How do you grip a protein surface made mostly of loops, where aromatic and aliphatic side chains lie among backbone amides and acidic groups? Covering the greasy parts displaces water, but any polar group buried along the way needs a new partner. That is the problem an antibody Fv faces on HndB, an NADP-reducing hydrogenase subunit from a Prolixibacteraceae bacterium. Every structure and outcome here is a computer prediction, unconfirmed by experiment.

The target sequence: MQVKVAMATCGIASGAKNVMDFFVRELPKRGIGAVVTQTGCMGYCFAEPTVEITIPGKDPIVFGYVDPAKADEIIERYIKQGELVDGIIPQNYNTITNTD

The starting Fv: VH: EVQLQESGPGLVKPSETLSLTCTVSGDSISNRLWNWIRQPPGRALEWMGYIAPGGNTGYSLSLRSRITISRDTSKNQYSLRLSSVTAADTAMYYCALFEISRLAMAYWGQGTTVTVSS VL: DIVLTQSPSSLSASVGDRVTITCRASESSSLSNHYLLHWFQQKPGKAPKLLIYLADILESGVPSRFSGSGSGTDFTLTISSLQPEDFATYYCQQLHRSTATFGQGTKLEIK

The two are predicted to dock like this:
Amino acid sequence: MQVKVAMATCGIASGAKNVMDFFVRELPKRGIGAVVTQTGCMGYCFAEPTVEITIPGKDPIVFGYVDPAKADEIIERYIKQGELVDGIIPQNYNTITNTD
Amino acid sequence: EVQLQESGPGLVKPSETLSLTCTVSGDSISNRLWNWIRQPPGRALEWMGYIAPGGNTGYSLSLRSRITISRDTSKNQYSLRLSSVTAADTAMYYCALFEISRLAMAYWGQGTTVTVSS
Amino acid sequence: DIVLTQSPSSLSASVGDRVTITCRASESSSLSNHYLLHWFQQKPGKAPKLLIYLADILESGVPSRFSGSGSGTDFTLTISSLQPEDFATYYCQQLHRSTATFGQGTKLEIK
């Protein structure tokens, strides 16, 4: 599992470091194996802080406006239960269309 | 559905401060990014600035020294202050919601006209 | 600073015509392979209405005669068969870092 936190200039001002620290602290504490990394290139301030979550076998999902409370919600609802939560940014990835 | 409505004085004297409020219904003002846009008569739309969920603001370069955007979550409102106004600030003023699923300003208020005149 | 230049600034056309409006940005802006360039329609006395977002995605409820295309810094709004309700002013908008910028507008009038 990968968690990527965007750290553009305005992302840093909007609390991206606090969000990264939250994931680094809380994922191991909750028994979730993940690699938490920082990225610098997703930095549009209109959606920051942004966090990309890649669950093994699934497409990446990018969440915007992530603060520690939202990060907690993402862990408990999306990571643990697979439930999509509010704040998903449009993604450009290939989708395989199935009839079932 | 979210609805936005601008309100405030329609007439402001030169050198004074323009103050407008946007009242939001159908959604909470928290955890959303809210914008102000204006349009002088017969002219193009001009983005003024935003306030983000964390309280950070972003302002257009031309207005940065005179503009403040703030919010009041208890009233589900956000506000615009523009100091030291001149006749060039005469415009229709819009509030707008940036919708993260589109990365675009998808919901707008009806607008309110502000005239700067003696 | 970002500048968006629309062409033409004004246009006269007849119902049924195919109309093309262009927008050129001074810098490219994208996120996750989406260009952060949007198109709005504005009728007199009304707020702008989102038509096309992320360069080429049609907003819900917008007629399919509207389409967007382009990449990098060059973008096009197309109306395939002009209807009476399409006479309006059209704006492109780009998001770049912490700012948003509108083009100068293109006024589409009945011939």

Binder residues are marked HC or LC for heavy or light chain, and unmarked residues belong to the target. Numbering runs sequentially along each chain. At the start, HC Leu33, HC Trp47, HC Tyr50, HC Phe98 and LC Leu95 gather around target Phe46, while CDR-H3 reaches Ile89 and Pro90 and CDR-L1 meets Tyr44. Each trial modifies the best design so far, called the parent.

The first trial, HC Pro53→Ser/LC Ser30→Lys/LC Leu31→Tyr, is predicted to be detrimental to binding. In the parent, HC Pro53 rests against Tyr65, the LC Ser30 backbone hydrogen-bonds to Tyr44, and LC Leu31 lies among Met42, Tyr44 and Ile89. Larger side chains may crowd CDR-L1, but the variant has no reliable pose to show which replacement matters. The parent stays.

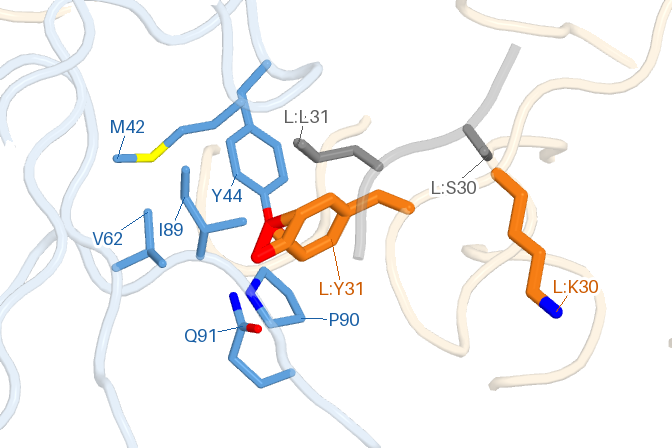
LC Leu31→Tyr and LC Ser30→Lys near target Met42, Tyr44 and Ile89, with old side chains in gray, new ones in orange and target residues in blue. The close-ups each come from a single predicted structure, whose polar contacts are dashed; only those that persist from model to model count as bonds in the text.

HC Leu33→Asn, in CDR-H1, seems to favor complex formation in the model. Leucine offers only nonpolar contact with Phe46 and Tyr65. Asparagine still touches both, while its side chain hydrogen-bonds to the Phe46 backbone and its own backbone bonds to Tyr65. Satisfying these polar groups plausibly outweighs losses elsewhere, including the salt bridge from HC Arg32 to Asp86. This becomes the parent.

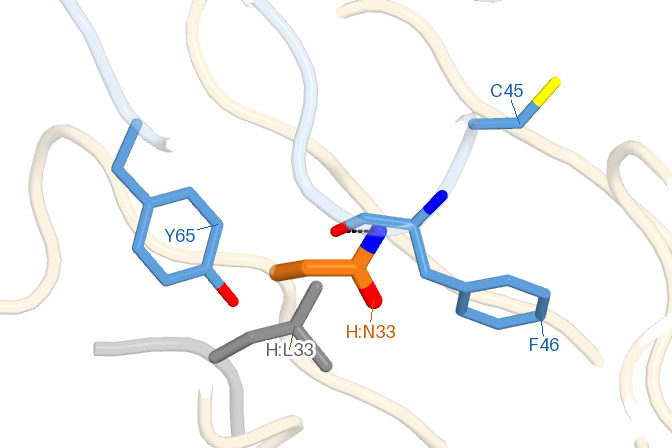
HC Leu33→Asn beside target Cys45, Phe46 and Tyr65.

Introduced into this binder, HC Ile100→Leu/LC Ser30→Asn/LC His34→Gln is a predicted improvement. HC Leu100 covers Ala47, Gly64, Tyr65 and Gly87, just as isoleucine does. LC Gln34 keeps histidine's contact with Gln91 and trades Pro90 for Asn92, while LC position 30 has no lasting contact before or after. These small differences do not explain the gain, and all three replacements carry forward.

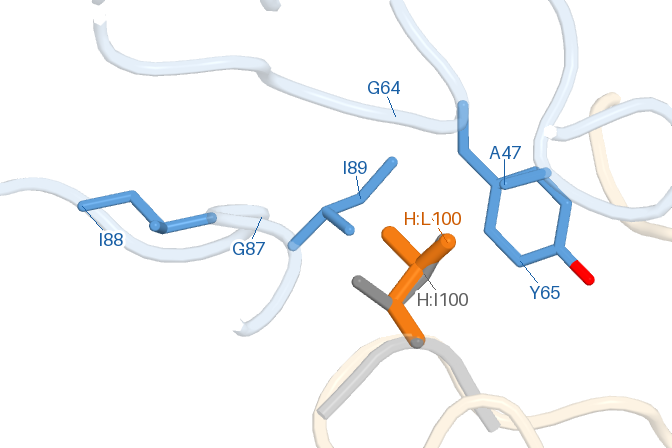
HC Ile100→Leu among target Ala47, Gly64, Tyr65 and Gly87.

Per the model, HC Phe98→Val probably impairs recognition of the target. This CDR-H3 ring lies against Phe46 and Ala47. Valine keeps the backbone hydrogen bond to Tyr65 and still meets Phe46, but it misses Ala47, and HC Asn33 loses its bond to the Phe46 backbone. The larger ring may both fill space and hold its neighbors in position, so phenylalanine stays.

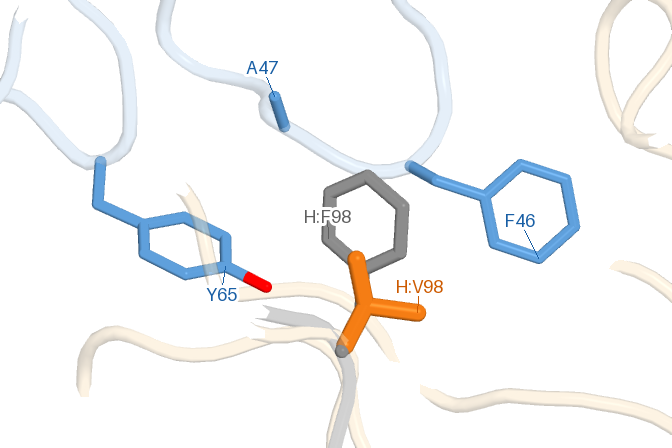
HC Phe98→Val with target Phe46, Ala47 and Tyr65.

With HC Ser101→Gly in place, predicted binding stays about level. Serine only grazes Pro90, and glycine does the same. The hydroxyl appears to contribute little in this pose, and the parent is kept.

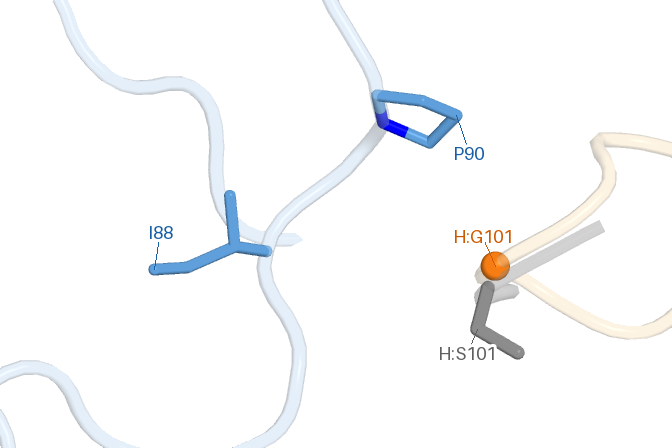
HC Ser101→Gly near target Ile88 and Pro90.

HC Asn33→Thr/HC Pro53→Ala/HC Phe98→Asp/LC Ser32→Gly is expected to be severely detrimental relative to the parent. The three original HC residues together cover Phe46, Ala47, Pro49 and Tyr65, and LC Ser32 hydrogen-bonds to Tyr44, Gln91 and Asn92. A carboxylate in place of a ring beside Phe46 is an obvious suspect, since burying an unpaired charge is costly. The variant cannot be placed with confidence, however, so that remains a guess, and the set is dropped.

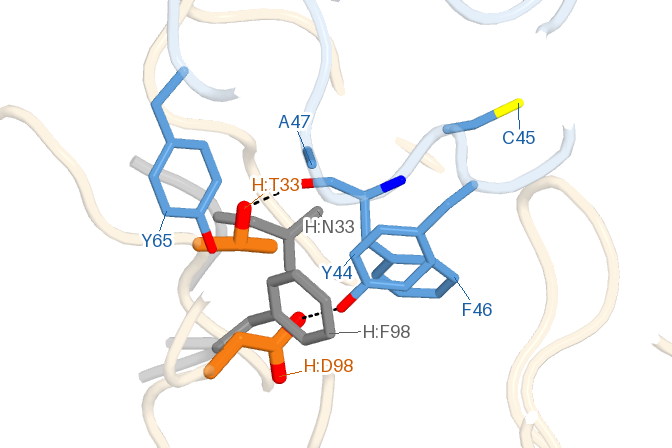
HC Asn33→Thr and HC Phe98→Asp around target Phe46, Ala47 and Tyr65.

Relative to the parent, HC Tyr50→Ile/HC Leu97→Ile/HC Leu100→Asn/HC Ser101→Ile seems to strongly disfavor the modelled complex. HC Leu97 and HC Ser101 make only glancing contacts. The other two replacements remove a ring from Phe46 and put a polar amide where leucine covers Ala47 and Tyr65. Lost nonpolar contact is a reasonable explanation, though no dependable pose emerges to support it. None is kept.

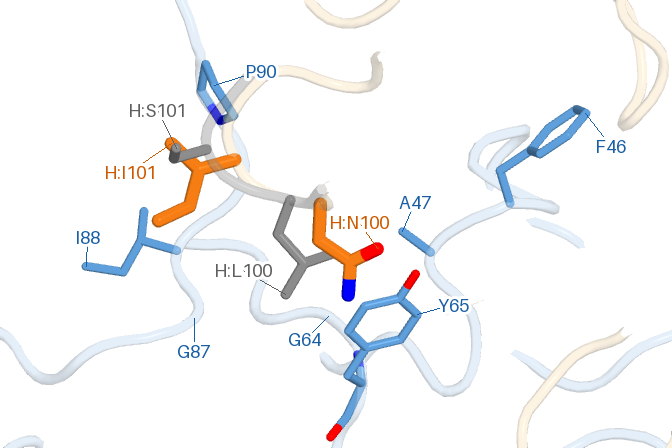
HC Leu100→Asn and HC Ser101→Ile, laid onto the parent's pose, with target Ala47, Tyr65, Gly87 and Pro90.

On its own, HC Leu103→Pro is a large setback for predicted binding. Leucine spans Tyr44, Ile89 and Pro90, whereas proline reaches only Ile89. Contacts between CDR-H1 and Tyr65 also disappear. Proline is shorter and restricts the backbone, so it may reshape CDR-H3 and change how the neighboring loop sits. Leucine remains.

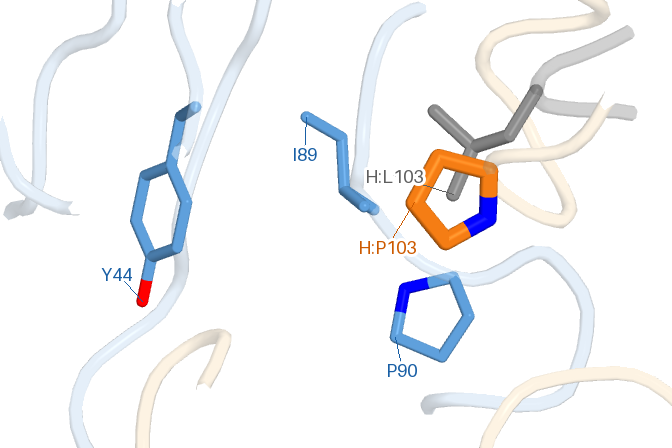
HC Leu103→Pro beside target Tyr44, Ile89 and Pro90.

According to the model, HC Gly54→Ser/HC Leu103→Arg/LC Ser98→Gln probably impairs recognition severely. In the parent, HC Gly54 skims the target from Ala13 to Gly15, and LC Ser98 touches Cys45. The variant's pose is too uncertain to read, and the set is discarded. Still, this is another large loss involving HC Leu103, consistent with the surface around Ile89 preferring leucine to a charged group.

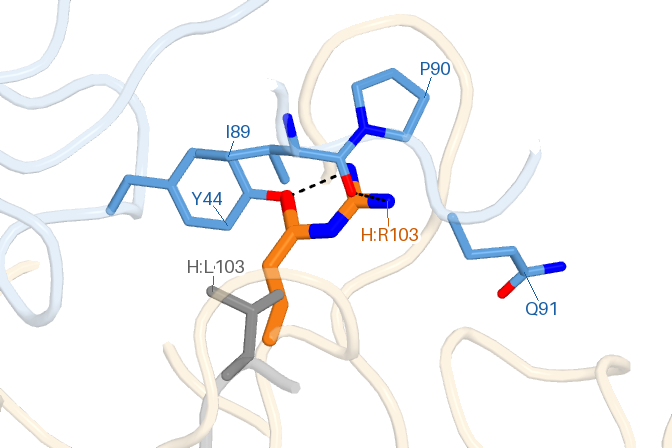
HC Leu103→Arg with target Tyr44, Ile89, Pro90 and Gln91.

With HC Asn31→Asp/HC Asn33→Asp/HC Gly54→Arg/LC Thr99→Asp in place, computed binding falls steeply. HC Asn31 and HC Asn33 hydrogen-bond to the backbones of Tyr65 and Phe46, respectively, while the other two positions hardly reach the target. Aspartate has asparagine's shape but lacks its side-chain donor, and added negative charge could repel Asp67. No trustworthy pose is available to check either idea, and the parent stands.

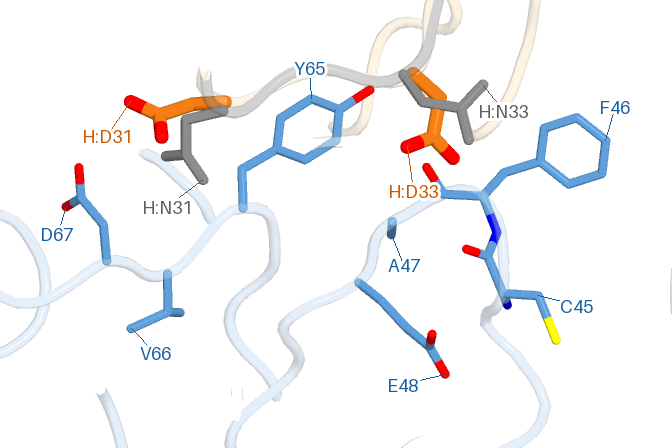
HC Asn33→Asp and HC Asn31→Asp, laid onto the parent's pose, near target Phe46, Glu48, Tyr65 and Asp67.

HC Leu100→Ile/HC Ser101→Glu/LC Gln34→His is predicted to be roughly neutral for binding. HC Ile100 keeps leucine's contacts and adds Ile89, and HC Glu101 hydrogen-bonds to the Gly87 backbone. LC His34 meets Tyr44 in place of Asn92, while LC Ser32 loses its bond to Tyr44. Either branched hydrocarbon seems acceptable at HC position 100, although gains and losses could be cancelling. The parent is unchanged.

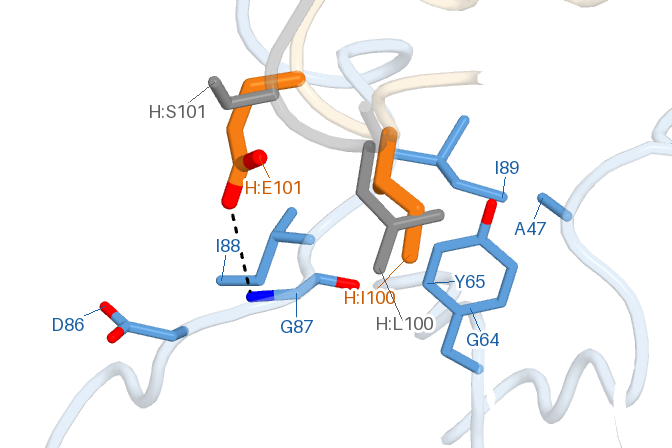
HC Leu100→Ile and HC Ser101→Glu with target Ala47, Tyr65, Gly87 and Ile89.

HC Asn31→Ser seems to leave modelled complex formation largely unaffected. Asparagine bonds to the Tyr65 backbone and lies against Tyr65 and Asp67, which the shorter serine only brushes. That hydrogen bond is apparently worth little, perhaps because water can stand in for it. Serine is not adopted.

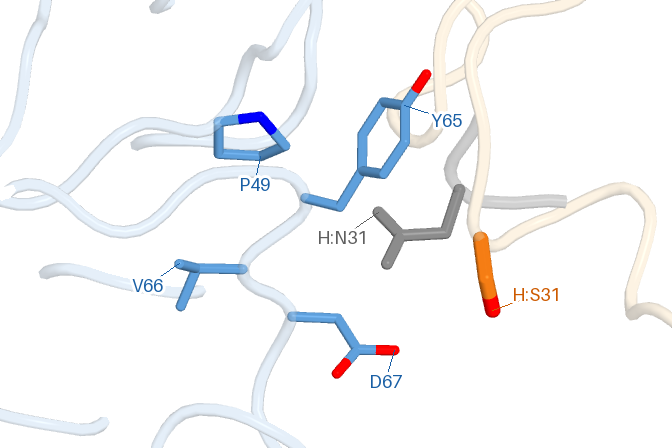
HC Asn31→Ser near target Tyr65 and Asp67.

Introduced alone, LC Ser32→Gly is an essentially neutral change for predicted binding. Serine's hydrogen bonds to Tyr44, Gln91 and Asn92 all go, and glycine makes no persistent contact. A well-connected residue can thus be dispensable. The result also points to the HC replacements as the likelier cause of the earlier loss that included this glycine. The parent keeps its serine.

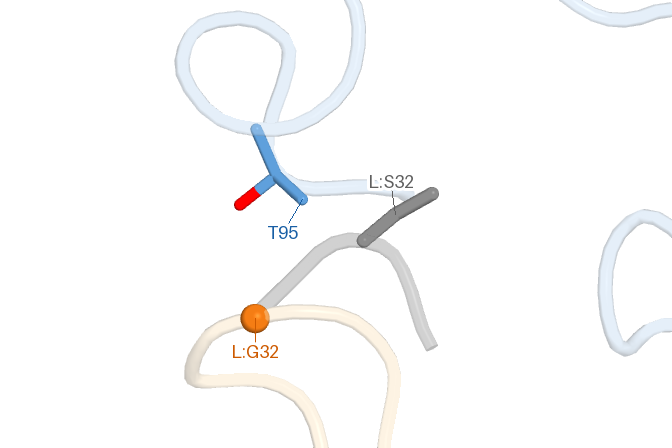
LC Ser32→Gly, with the parent laid onto the new pose and target Thr95 drawn.

Per the model, HC Gly54→Arg/HC Arg102→Leu/LC Ser32→Lys/LC Leu54→Trp probably weakens recognition greatly. The local contacts look attractive: HC Arg54 forms a salt bridge with Asp67, LC Lys32 forms one with Glu52, and LC Trp54 reaches Tyr93 as well as Pro90. HC position 102 has no steady contact either way. Meanwhile, HC Asn31, HC Arg32 and HC Asn33 each lose an interaction with Tyr65. The new contacts may come at the price of unseating CDR-H1, and the set is rejected.

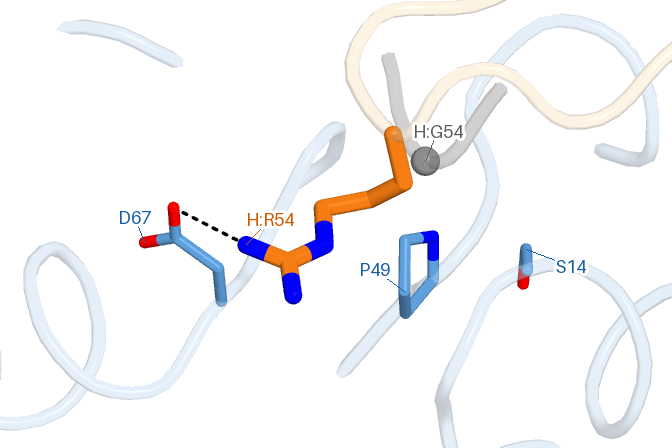
HC Gly54→Arg, with the parent laid onto the new pose, beside target Ser14, Pro49 and Asp67.

With LC Leu31→Thr in place, predicted binding rises. Both side chains lie against Gly43 and Tyr44, so the visible differences are elsewhere. LC Gln34 takes over from LC Ser32 in hydrogen-bonding to Tyr44 and also bonds to the Pro90 backbone, while HC Asn31 switches its bond from Tyr65 to Asp67. A smaller residue may let CDR-L1 settle better, which would also fit the loss in the trial that put tyrosine here. This becomes the parent.

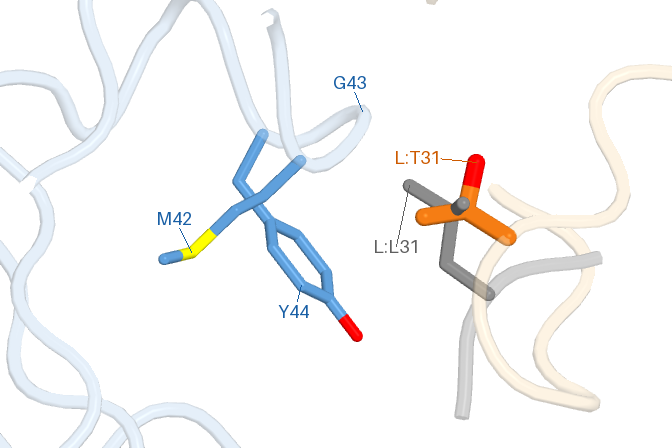
LC Leu31→Thr against target Met42, Gly43 and Tyr44.

HC Asn31→Arg/HC Glu99→Thr/LC Asn30→Ser/LC Ser32→Lys is expected to benefit binding relative to that parent. The pose shifts, with HC Arg31 and HC Arg32 both forming salt bridges to Asp86 and LC Lys32 pairing with Glu52. HC Thr99 touches target Asp100, where glutamate had no steady partner, and the HC Ser101 backbone bonds to Tyr93 and Asp100. LC Ser30 only skims Met42 and Gly43. CDR-H1 gives up some contact with Phe46 and Tyr65, but a better charge match plausibly compensates. No single replacement can claim the gain, and all four carry forward.

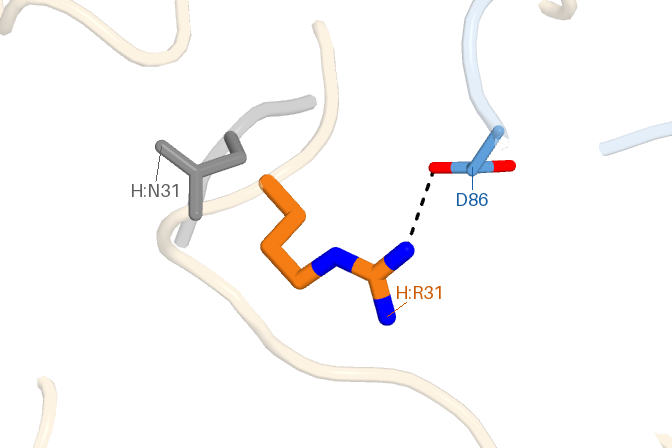
HC Asn31→Arg and target Asp86, with the parent laid onto the new pose.

LC Tyr53→Trp, a framework replacement, seems to disfavor complex formation in the prediction. Either ring rests against Tyr93, so the extra bulk finds no new partner, and the salt bridge from HC Arg31 to Asp86 is lost. The larger indole may nudge the Fv out of position. Tyrosine stays.

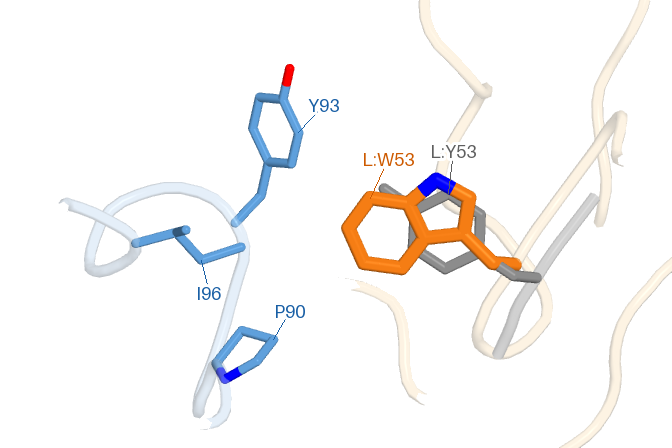
LC Tyr53→Trp near target Pro90, Tyr93 and Ile96.

The best design overall carries HC Asn31→Arg/HC Leu33→Asn/HC Glu99→Thr/HC Ile100→Leu and LC Leu31→Thr/LC Ser32→Lys/LC His34→Gln, with LC position 30 back at its original serine. Its predicted binding is far better than that of the starting Fv, and its interface is modelled with confidence.

The final sequence: VH: EVQLQESGPGLVKPSETLSLTCTVSGDSISRRNWNWIRQPPGRALEWMGYIAPGGNTGYSLSLRSRITISRDTSKNQYSLRLSSVTAADTAMYYCALFTLSRLAMAYWGQGTTVTVSS VL: DIVLTQSPSSLSASVGDRVTITCRASESSSTKNQYLLHWFQQKPGKAPKLLIYLADILESGVPSRFSGSGSGTDFTLTISSLQPEDFATYYCQQLHRSTATFGQGTKLEIK

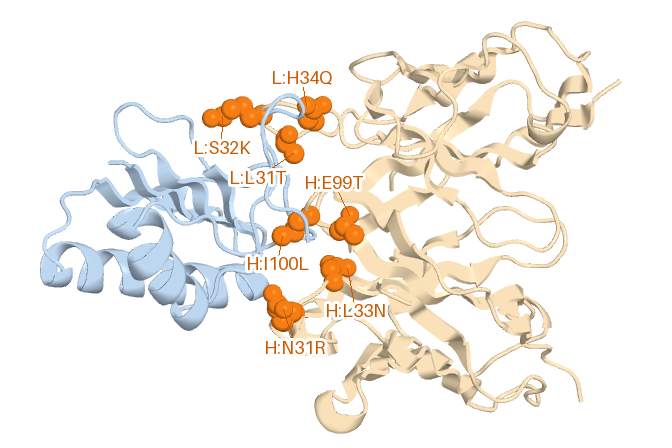
The whole final complex, with the target in pale blue, the binder in pale orange and side chains that differ from the start as orange spheres.

Against HndB, the predictions favor a nonpolar core with carefully placed polar groups. Target Phe46 is enclosed by HC Trp47, HC Tyr50, HC Phe98 and LC Leu95, and at HC position 98 the ring does better than valine. Beside it, HC position 33 favors asparagine, a neutral amide that can bond to the Phe46 backbone. Leucine or isoleucine at HC position 100 covers Ala47 and Tyr65, leucine at HC position 103 spans Tyr44 and Ile89, and a compact threonine suits LC position 31.

Around that core, the predictions favor positive residues at HC positions 31 and 32 facing Asp86 and at LC position 32 facing Glu52, with an uncharged HC position 99 near target Asp100, though these are supported only as a group. They disfavor shrinking HC Phe98, putting proline at HC position 103 and enlarging LC Tyr53. More tentatively, the combined trials warn against charged or polar substitutes for the core's aromatic residues and CDR-H3 leucines, acids in CDR-H1, and any of the side chains tried at HC Gly54. An added salt bridge is no guarantee of a predicted gain, so judge it by what happens to the rest of the interface.